The target is a flagella cluster protein from Archaea, and the sequence shown may be just one domain of it. The site runs from its N-terminal loop through a short helix into a strand, with a second loop alongside. The binder is a nanobody, numbered sequentially along its chain rather than by an antibody scheme. Every structure and outcome here is computed, and none rests on a binding measurement.

Target sequence: MASVENIDEMKSYLTPREENEMTASYQNTTSIACPVCEESFDYLVVCKRPETSLSLGKVMNLCTVTNEDGRLFLFTHE

Starting nanobody: QVQLQESGGGLVQPGGSLRLSCAASGRTDGSYVASWFRQAPGKEREFVAVANWSDGRTFYADSVQGRFTVSRDDAKNTVYLQMNSLKPEDTAVYYCAIYLEESRRSGEHYWGQGTQVTVSA

Modelled complex:
Amino acid sequence: MASVENIDEMKSYLTPREENEMTASYQNTTSIACPVCEESFDYLVVCKRPETSLSLGKVMNLCTVTNEDGRLFLFTHE
Amino acid sequence: QVQLQESGGGLVQPGGSLRLSCAASGRTDGSYVASWFRQAPGKEREFVAVANWSDGRTFYADSVQGRFTVSRDDAKNTVYLQMNSLKPEDTAVYYCAIYLEESRRSGEHYWGQGTQVTVSA
């Protein structure tokens, strides 16, 4: 599975995990590539609000994408 | 707008086979992404397989690679999961999901209600 540029479609290749009013998280249970850096990633986090509070638990690298509507997508790299 | 109904689950012996069906009611255009997930009691949901019918790409979880196959019948508007060489650890409720693109870079995800597969002697 090389790449998926449509993030909304990408969710079909990921495993939905937690969702609340602030975020939705999807685990990368495949080797799908991050659309920003082309490396594998651990989670896609969809930020539902323009102001979002996150607890990541540890220091990690993040790749970010913002869509046309200003919604923030985070790709976590451990 | 689209409703999905899984069927074909049941009780099967280890080493046996089942074919799950996911019938879509409503409009699809034949260019959709179909996914299968499963969840056993007390465990997290697990990805099983995905097929993109617009470009032919497929992917399977390592735990089912070589044993499970996704296919479809366009005339029946139905997606299938063929499960061979079944093991007790395949016991779970199986869910199908379909992604339909509605506009550039956006679409809708539809989920079925699930069908139980039990692999037990």

At the start, the binder's Val33, Phe47, Val50 and Asn52 surround Tyr13 of the target helix, while framework residues Phe37, Glu44 and Arg45 meet the target's Leu14 to Arg17. CDR3 lies near the target's acidic Glu5, Asp8 and Glu9. Substitutions always refer to the binder.

Round 1 tries Y99V+E101L+E108D. Tyr99 hydrogen-bonds to the target's Asn6 and packs against Asp8 and Glu9, Glu101 sits near the like charge of Glu9, and Glu108 has no steady partner. Predicted binding is much weaker, and the starting design stays. No reliable pose emerges, so the contacts cannot explain why this combination fares poorly despite removing a likely repulsion.

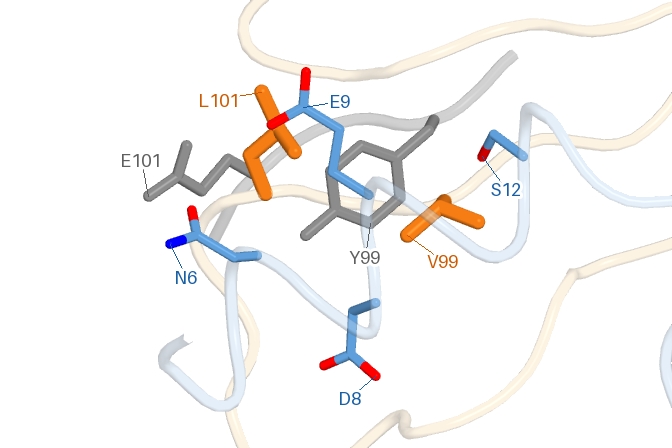
Y99V+E101L near target Asn6, Asp8, Glu9 and Ser12, with old side chains gray, new ones orange and target residues blue. Throughout, dashed lines are the polar contacts of just the one model drawn; only those that persist from model to model count as bonds in the text.

Round 2 makes S54E+D55V+Y99V+E108D. Of the four original residues, only Tyr99 holds the target steadily, at Asn6, Asp8 and Glu9. The set is computed to be strongly favorable and becomes the best design so far. Val55 grazes the target's Glu9 and Tyr13, while the other three new residues make no lasting contact.

The pose shifts, however. The binder's Asn52 and Arg57 now pack on Tyr13, and its Phe47 reaches Thr29. In exchange, Val33 and Asn52 let go of the target's Glu9, and Phe37 leaves Pro16. Since Y99V and E108D also appear in round 1, they are not sufficient in every setting. Removing Asp55 near the acidic helix may ease a closer fit around Tyr13, but no substitution is isolated.

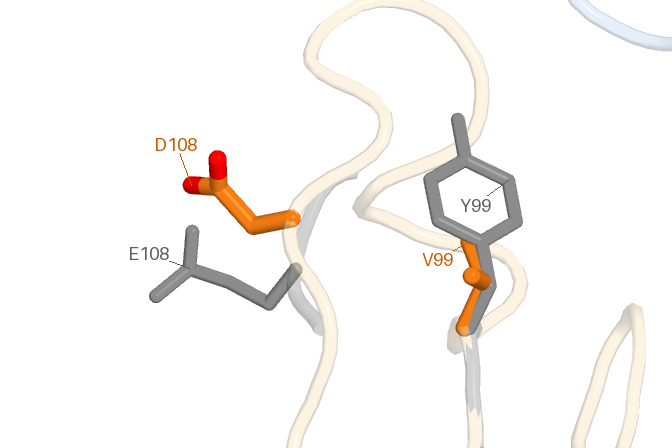
Y99V+E108D, with the old binder laid onto the new pose and no target residue close enough to draw.

Round 3 brings Y32F+V50A+F59L+R105F. In the shifted pose, Tyr32 rests on the target's Glu9, Val50 on Tyr13, and Phe59 on Ala2, Tyr13, Thr30 and Ile32. Arg105 packs against Asp8 and hydrogen-bonds through its backbone to Lys11. These changes are expected to hurt badly and are dropped. The binder moves: Phe32 loses Glu9, Leu59 loses Thr30, and Phe105 lands on the target's Arg71. Ala50 still touches Tyr13, but Asn52 loses its hydrogen bond there. Smaller side chains at 50 and 59 probably support that tyrosine less well.

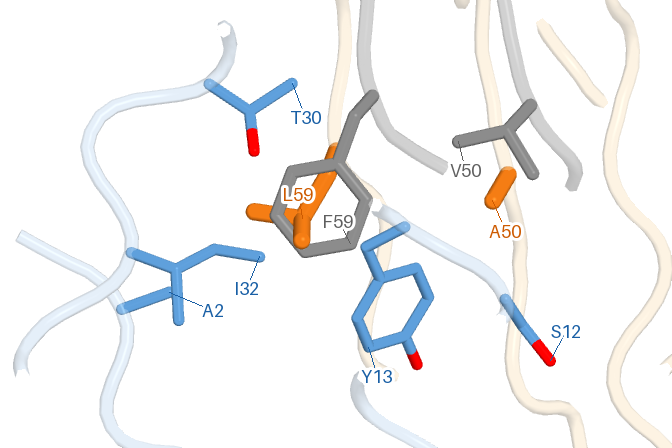
F59L+V50A beside target Ala2, Ser12, Tyr13, Thr30 and Ile32.

In round 4, Y32K+F59S+R104K+H109Y replaces Tyr32 on the target's Glu9, Phe59 beside Tyr13, Arg104 at the edge of Asp8, and His109, which now lies on Pro16. The result is computed to be highly unfavorable, and the round 2 design stands. There is no dependable pose to inspect, though serine could hardly fill the space of the Phe59 ring.

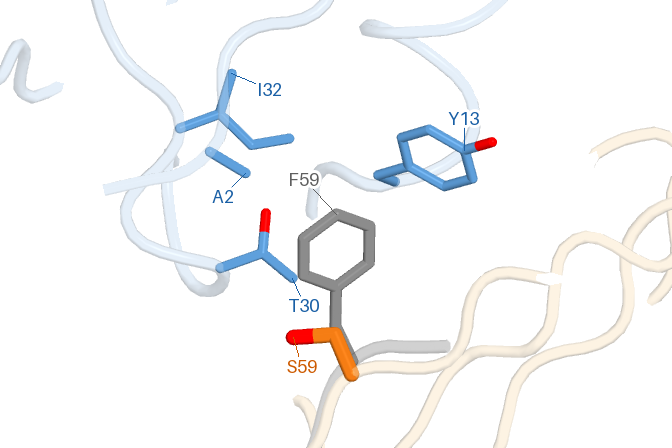
F59S laid onto the earlier pose, with target Ala2, Tyr13, Thr30 and Ile32.

Round 5 tests Y32W+V50I+N52G+R105G. Tyr32 touches the target's Glu9, Val50 and Asn52 both meet Tyr13, and Arg105 contacts Asp8 and Lys11. Predicted binding is far weaker, so nothing is kept. In a shifted pose, Ile50 reaches Ser12 as well as Tyr13, and the Gly105 backbone bonds to Asp8 and Lys11. But Trp32 finds no partner, Gly52 cannot replace the side-chain hydrogen bond to Tyr13, and Arg57 loses both Tyr13 and Ser3. The loosened CDR2 grip likely outweighs the gains.

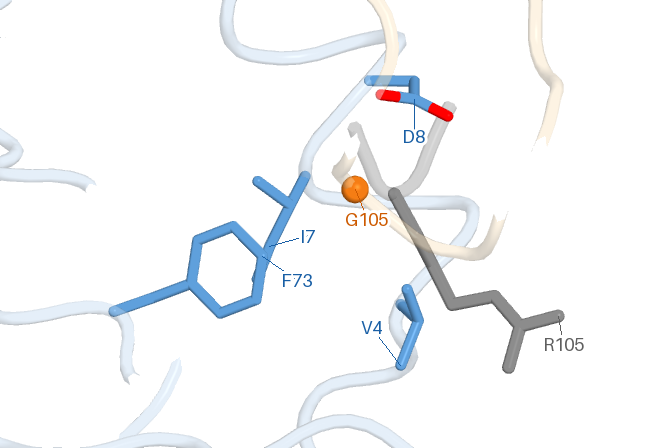
R105G with the old binder laid onto the new pose, near target Val4, Ile7, Asp8 and Phe73.

Round 6 is Y32L+R57V+F59I+R104Y. Besides Tyr32 on the target's Glu9, Phe59 on Tyr13 and Arg104 near Asp8, it changes Arg57. That arginine hydrogen-bonds to the Ser3 backbone, packs on Val4 and Tyr13, and forms a salt bridge with Glu9. The combination is expected to hurt greatly and is set aside. No convincing pose results, plausibly in part because valine has neither arginine's reach nor its charge.

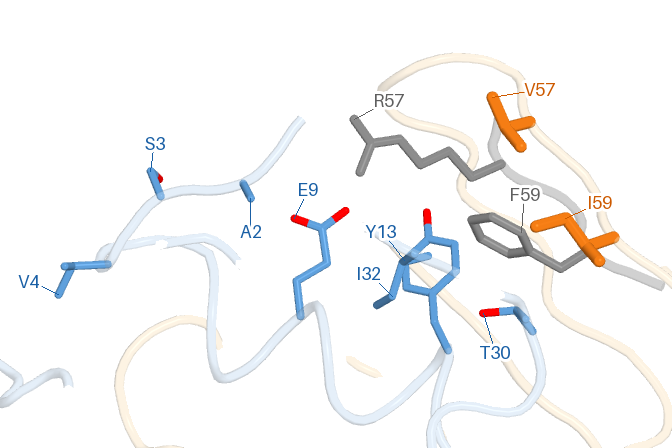
F59I+R57V among target Ala2, Ser3, Val4, Glu9, Tyr13, Thr30 and Ile32.

Round 7 introduces Y32N+V33S+S106N, where Tyr32 meets the target's Glu9, Val33 packs on Ser12, and Ser106 brushes Lys11 and Tyr26. This is computed to be very unfavorable and is not retained. Ser33 gains a hydrogen bond to Ser12, Asn106 skims Glu19, and Asn32 has no steady contact. As the binder shifts, its Phe47 leaves Thr29 and its Asn52 stops packing on Tyr13. A new hydrogen bond may be poor payment for lost packing, since those polar groups could otherwise bond to water.

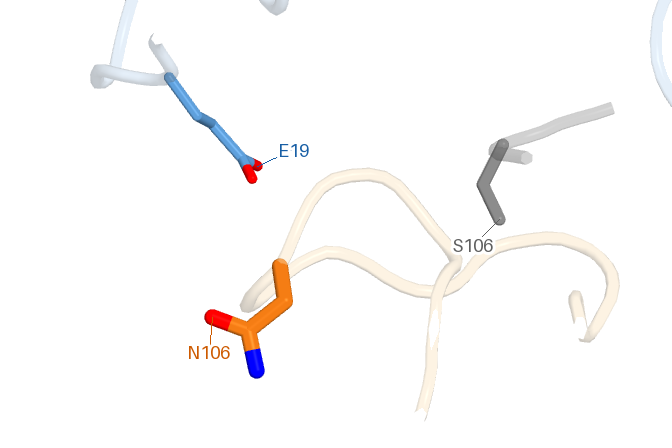
S106N near target Glu19, with the old binder laid onto the new pose.

With Y32T+V55A+R57M+G107E, round 8 alters Tyr32 on the target's Glu9, Arg57 with its salt bridge and hydrogen bond, and the light touches of Val55 on Glu9 and Tyr13 and of Gly107 on Lys11. Predicted binding weakens sharply, and the variant is discarded. Its placement is uncertain. Methionine keeps much of arginine's length, but presumably cannot stand in for its polar interactions.

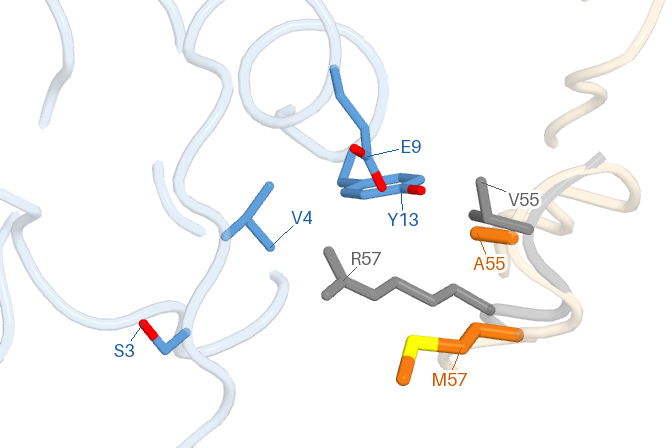
R57M+V55A laid onto the earlier pose, with target Ser3, Val4, Glu9 and Tyr13.

Round 9 combines Y32L+R57N+F59L+R105F. Arg57 and Phe59 share the target's Tyr13 and N-terminal loop, while Tyr32 and Arg105 lie against Glu9 and Asp8. The set is expected to hurt severely, leaving the best design so far unchanged. No pose is trustworthy, but shortening both CDR2 residues could leave Tyr13 and the loop poorly covered.

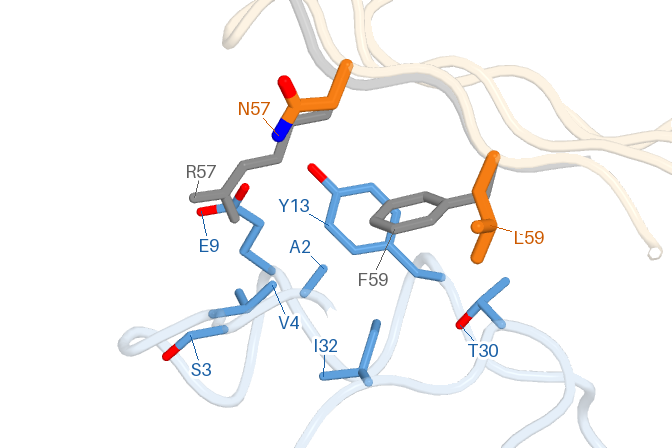
F59L+R57N laid onto the earlier pose, with target Ala2, Ser3, Val4, Glu9, Tyr13, Thr30 and Ile32.

In round 10, Y32I+R57K+R105K+S106K changes Tyr32 and Arg57, both on the target's Glu9, Arg105 on Asp8 and Lys11, and Ser106 at the fringe of Lys11. Predicted binding is much weaker, and none of it carries forward. The model finds no firm placement. Lysine preserves the charge at 57 but lacks the flat guanidinium group, so charge alone may not suffice, although three other changes cloud that reading.

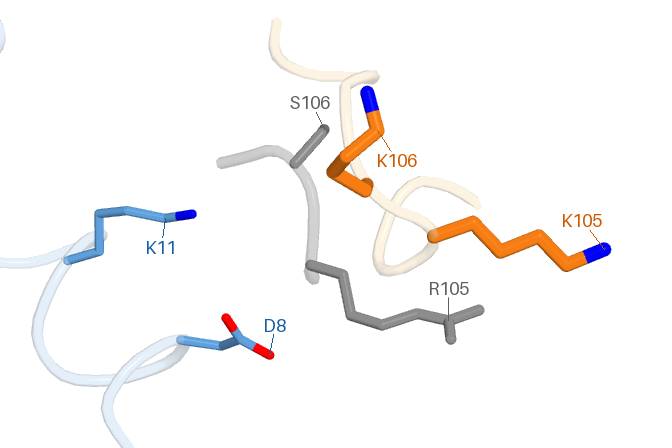
R105K+S106K laid onto the earlier pose, with target Asp8 and Lys11.

Round 11 tries V33A+R57N+H109D, replacing Val33 on the target's Ser12, Arg57 between Ser3, Glu9 and Tyr13, and His109 on Pro16. The trio is computed to be strongly unfavorable and is dropped. Without a settled pose I can only infer that three shorter side chains give up packing, while the added negative charge may suit the acidic helix poorly.

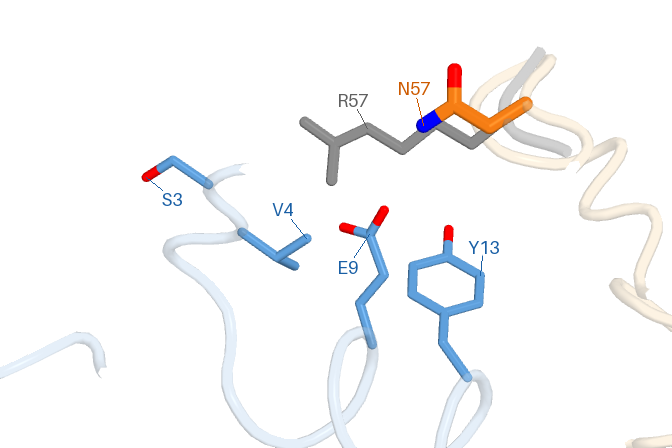
R57N laid onto the earlier pose, with target Ser3, Val4, Glu9 and Tyr13.

Round 12 makes Y32R+S35N+H109Q. Tyr32 leans on the target's Glu9, Ser35 just reaches Ser12, and His109 covers Pro16. These substitutions are expected to hurt considerably and are not adopted. No reliable complex forms, so the cause is unclear. Arginine near Glu9 looks attractive by charge, but any benefit fails to show in this combination.

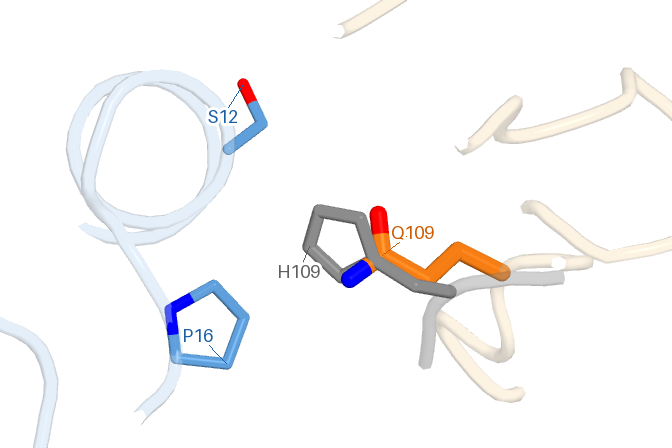
H109Q laid onto the earlier pose, with target Ser12 and Pro16.

For round 13 the substitutions are V33I+R105G+S106D+G107R. Val33 packs on the target's Ser12, Arg105 contacts Asp8 and Lys11, and Ser106 and Gly107 graze Lys11. Predicted binding falls steeply, so the round 2 design remains. Ile33 keeps Ser12, while none of the three new CDR3 residues touches the target steadily. Rewriting three consecutive residues, two of them to or from glycine, may reshape the loop, but the contacts do not settle the cause.

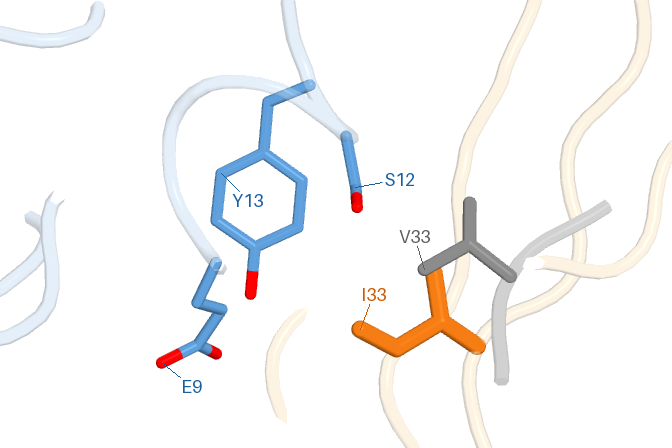
V33I beside target Glu9, Ser12 and Tyr13.

Round 14 tests Y32E+F59Y+R104H+R105L. Tyr32 sits on the target's Glu9, Phe59 against Ala2, Tyr13, Thr30 and Ile32, and both arginines by Asp8. The outcome is computed to be very unfavorable, and the variant is left behind. Its pose is unresolved. Adding a carboxylate near Glu9 while removing two positive charges near Asp8 probably worsens the electrostatics, and the extra hydroxyl at 59 cannot be judged separately.

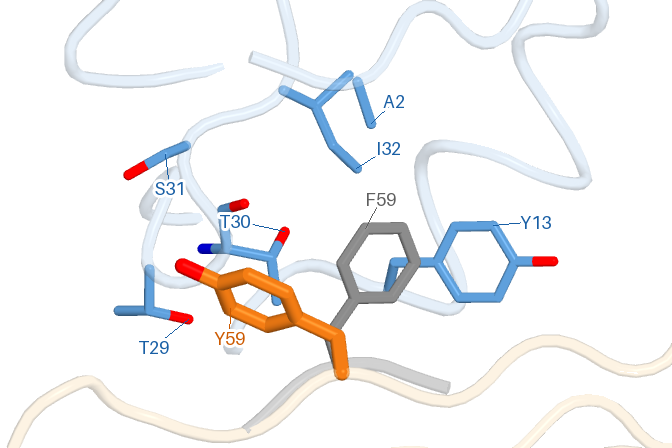
F59Y laid onto the earlier pose, with target Ala2, Tyr13, Thr29, Thr30, Ser31 and Ile32.

Round 15 brings V33T+F59L+R104L+S106G, changing Val33 on the target's Ser12, Phe59 between Tyr13 and Thr30, and the marginal contacts of Arg104 with Asp8 and Ser106 with Lys11. Predicted binding is far weaker, and these are not kept. No credible pose is available. All three combinations containing F59L fare badly, which suggests that hydrophobicity alone does not replace the ring.

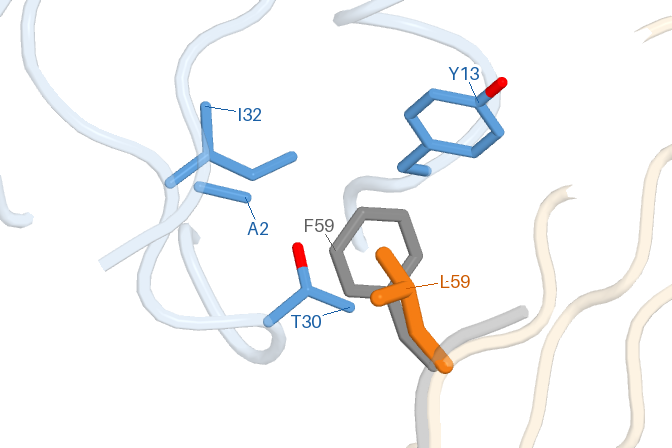
F59L laid onto the earlier pose, with target Ala2, Tyr13, Thr30 and Ile32.

Round 16 is D29F+E101L+R105S. Neither Asp29 nor Glu101 has a steady partner in the current pose, while Arg105 contacts the target's Asp8 and Lys11. The set is expected to help, and it becomes the best design so far. Leu101 packs against the target's Glu9, and the binder's Phe37 regains Pro16. Phe29 and Ser105 make no lasting contact.

Leucine can rest on the aliphatic part of Glu9 without repelling it, and removing two acidic residues may also suit this site. Credit remains shared, and E101L also belongs to the unfavorable round 1, so context evidently matters. Arg105 proves dispensable here, which cautions against blaming its loss for earlier results.

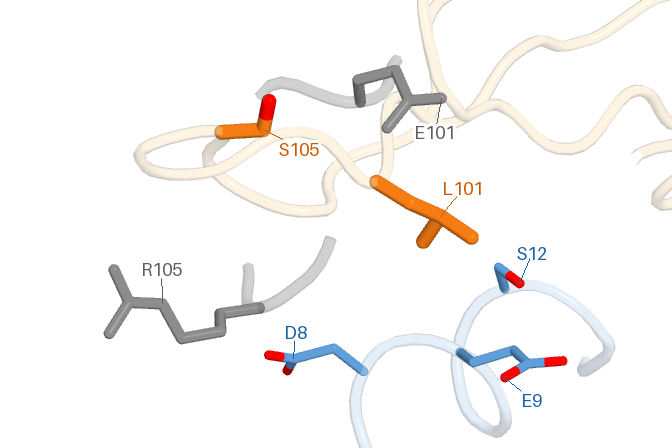
R105S+E101L near target Asp8, Glu9 and Ser12, with the old binder laid onto the new pose.

The best design overall is that of round 16, carrying D29F+S54E+D55V+Y99V+E101L+R105S+E108D. Its modelled interface is confident, and its predicted binding is much stronger than that of the start.

Final nanobody: QVQLQESGGGLVQPGGSLRLSCAASGRTFGSYVASWFRQAPGKEREFVAVANWEVGRTFYADSVQGRFTVSRDDAKNTVYLQMNSLKPEDTAVYYCAIVLLESRSSGDHYWGQGTQVTVSA

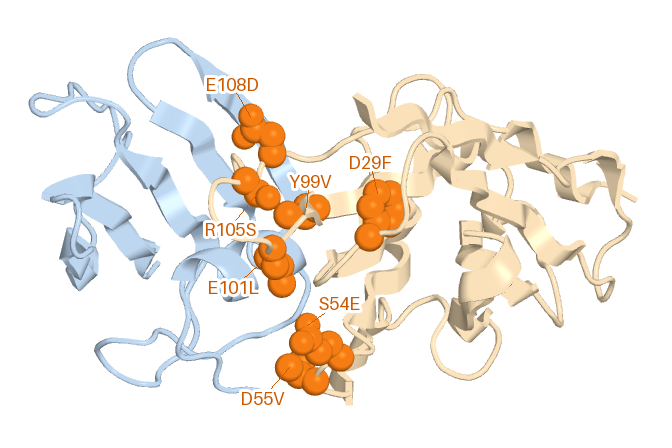
The final complex, with the target pale blue, the binder pale orange and side chains that differ from the start as orange spheres.

The predictions favor a binder that encloses the target's Tyr13. That means compact nonpolar side chains at binder positions 33 and 50, a hydrogen-bonding asparagine at 52, and phenylalanine at 59 spanning Ala2, Tyr13, Thr30 and Ile32. Arginine at 57 adds packing while tying together the target's Ser3 and Glu9. Around this core, the binder's Phe47 covers Thr29 and Thr30, Phe37 and His109 meet Pro16, and Glu44 and Arg45 hold Arg17. In CDR3, the favored combination puts nonpolar Val99 and Leu101 against the target's Ser12 and Glu9.

The predictions argue against shrinking the residues around Tyr13, replacing Arg57 or Phe59, or placing acidic side chains next to Glu9. Tyr32 is also safest left alone: every set that replaces it is computed to be unfavorable, although it is not among the final design's main contacts. Because substitutions always come in groups, these preferences are inferences from combinations rather than effects established for single residues.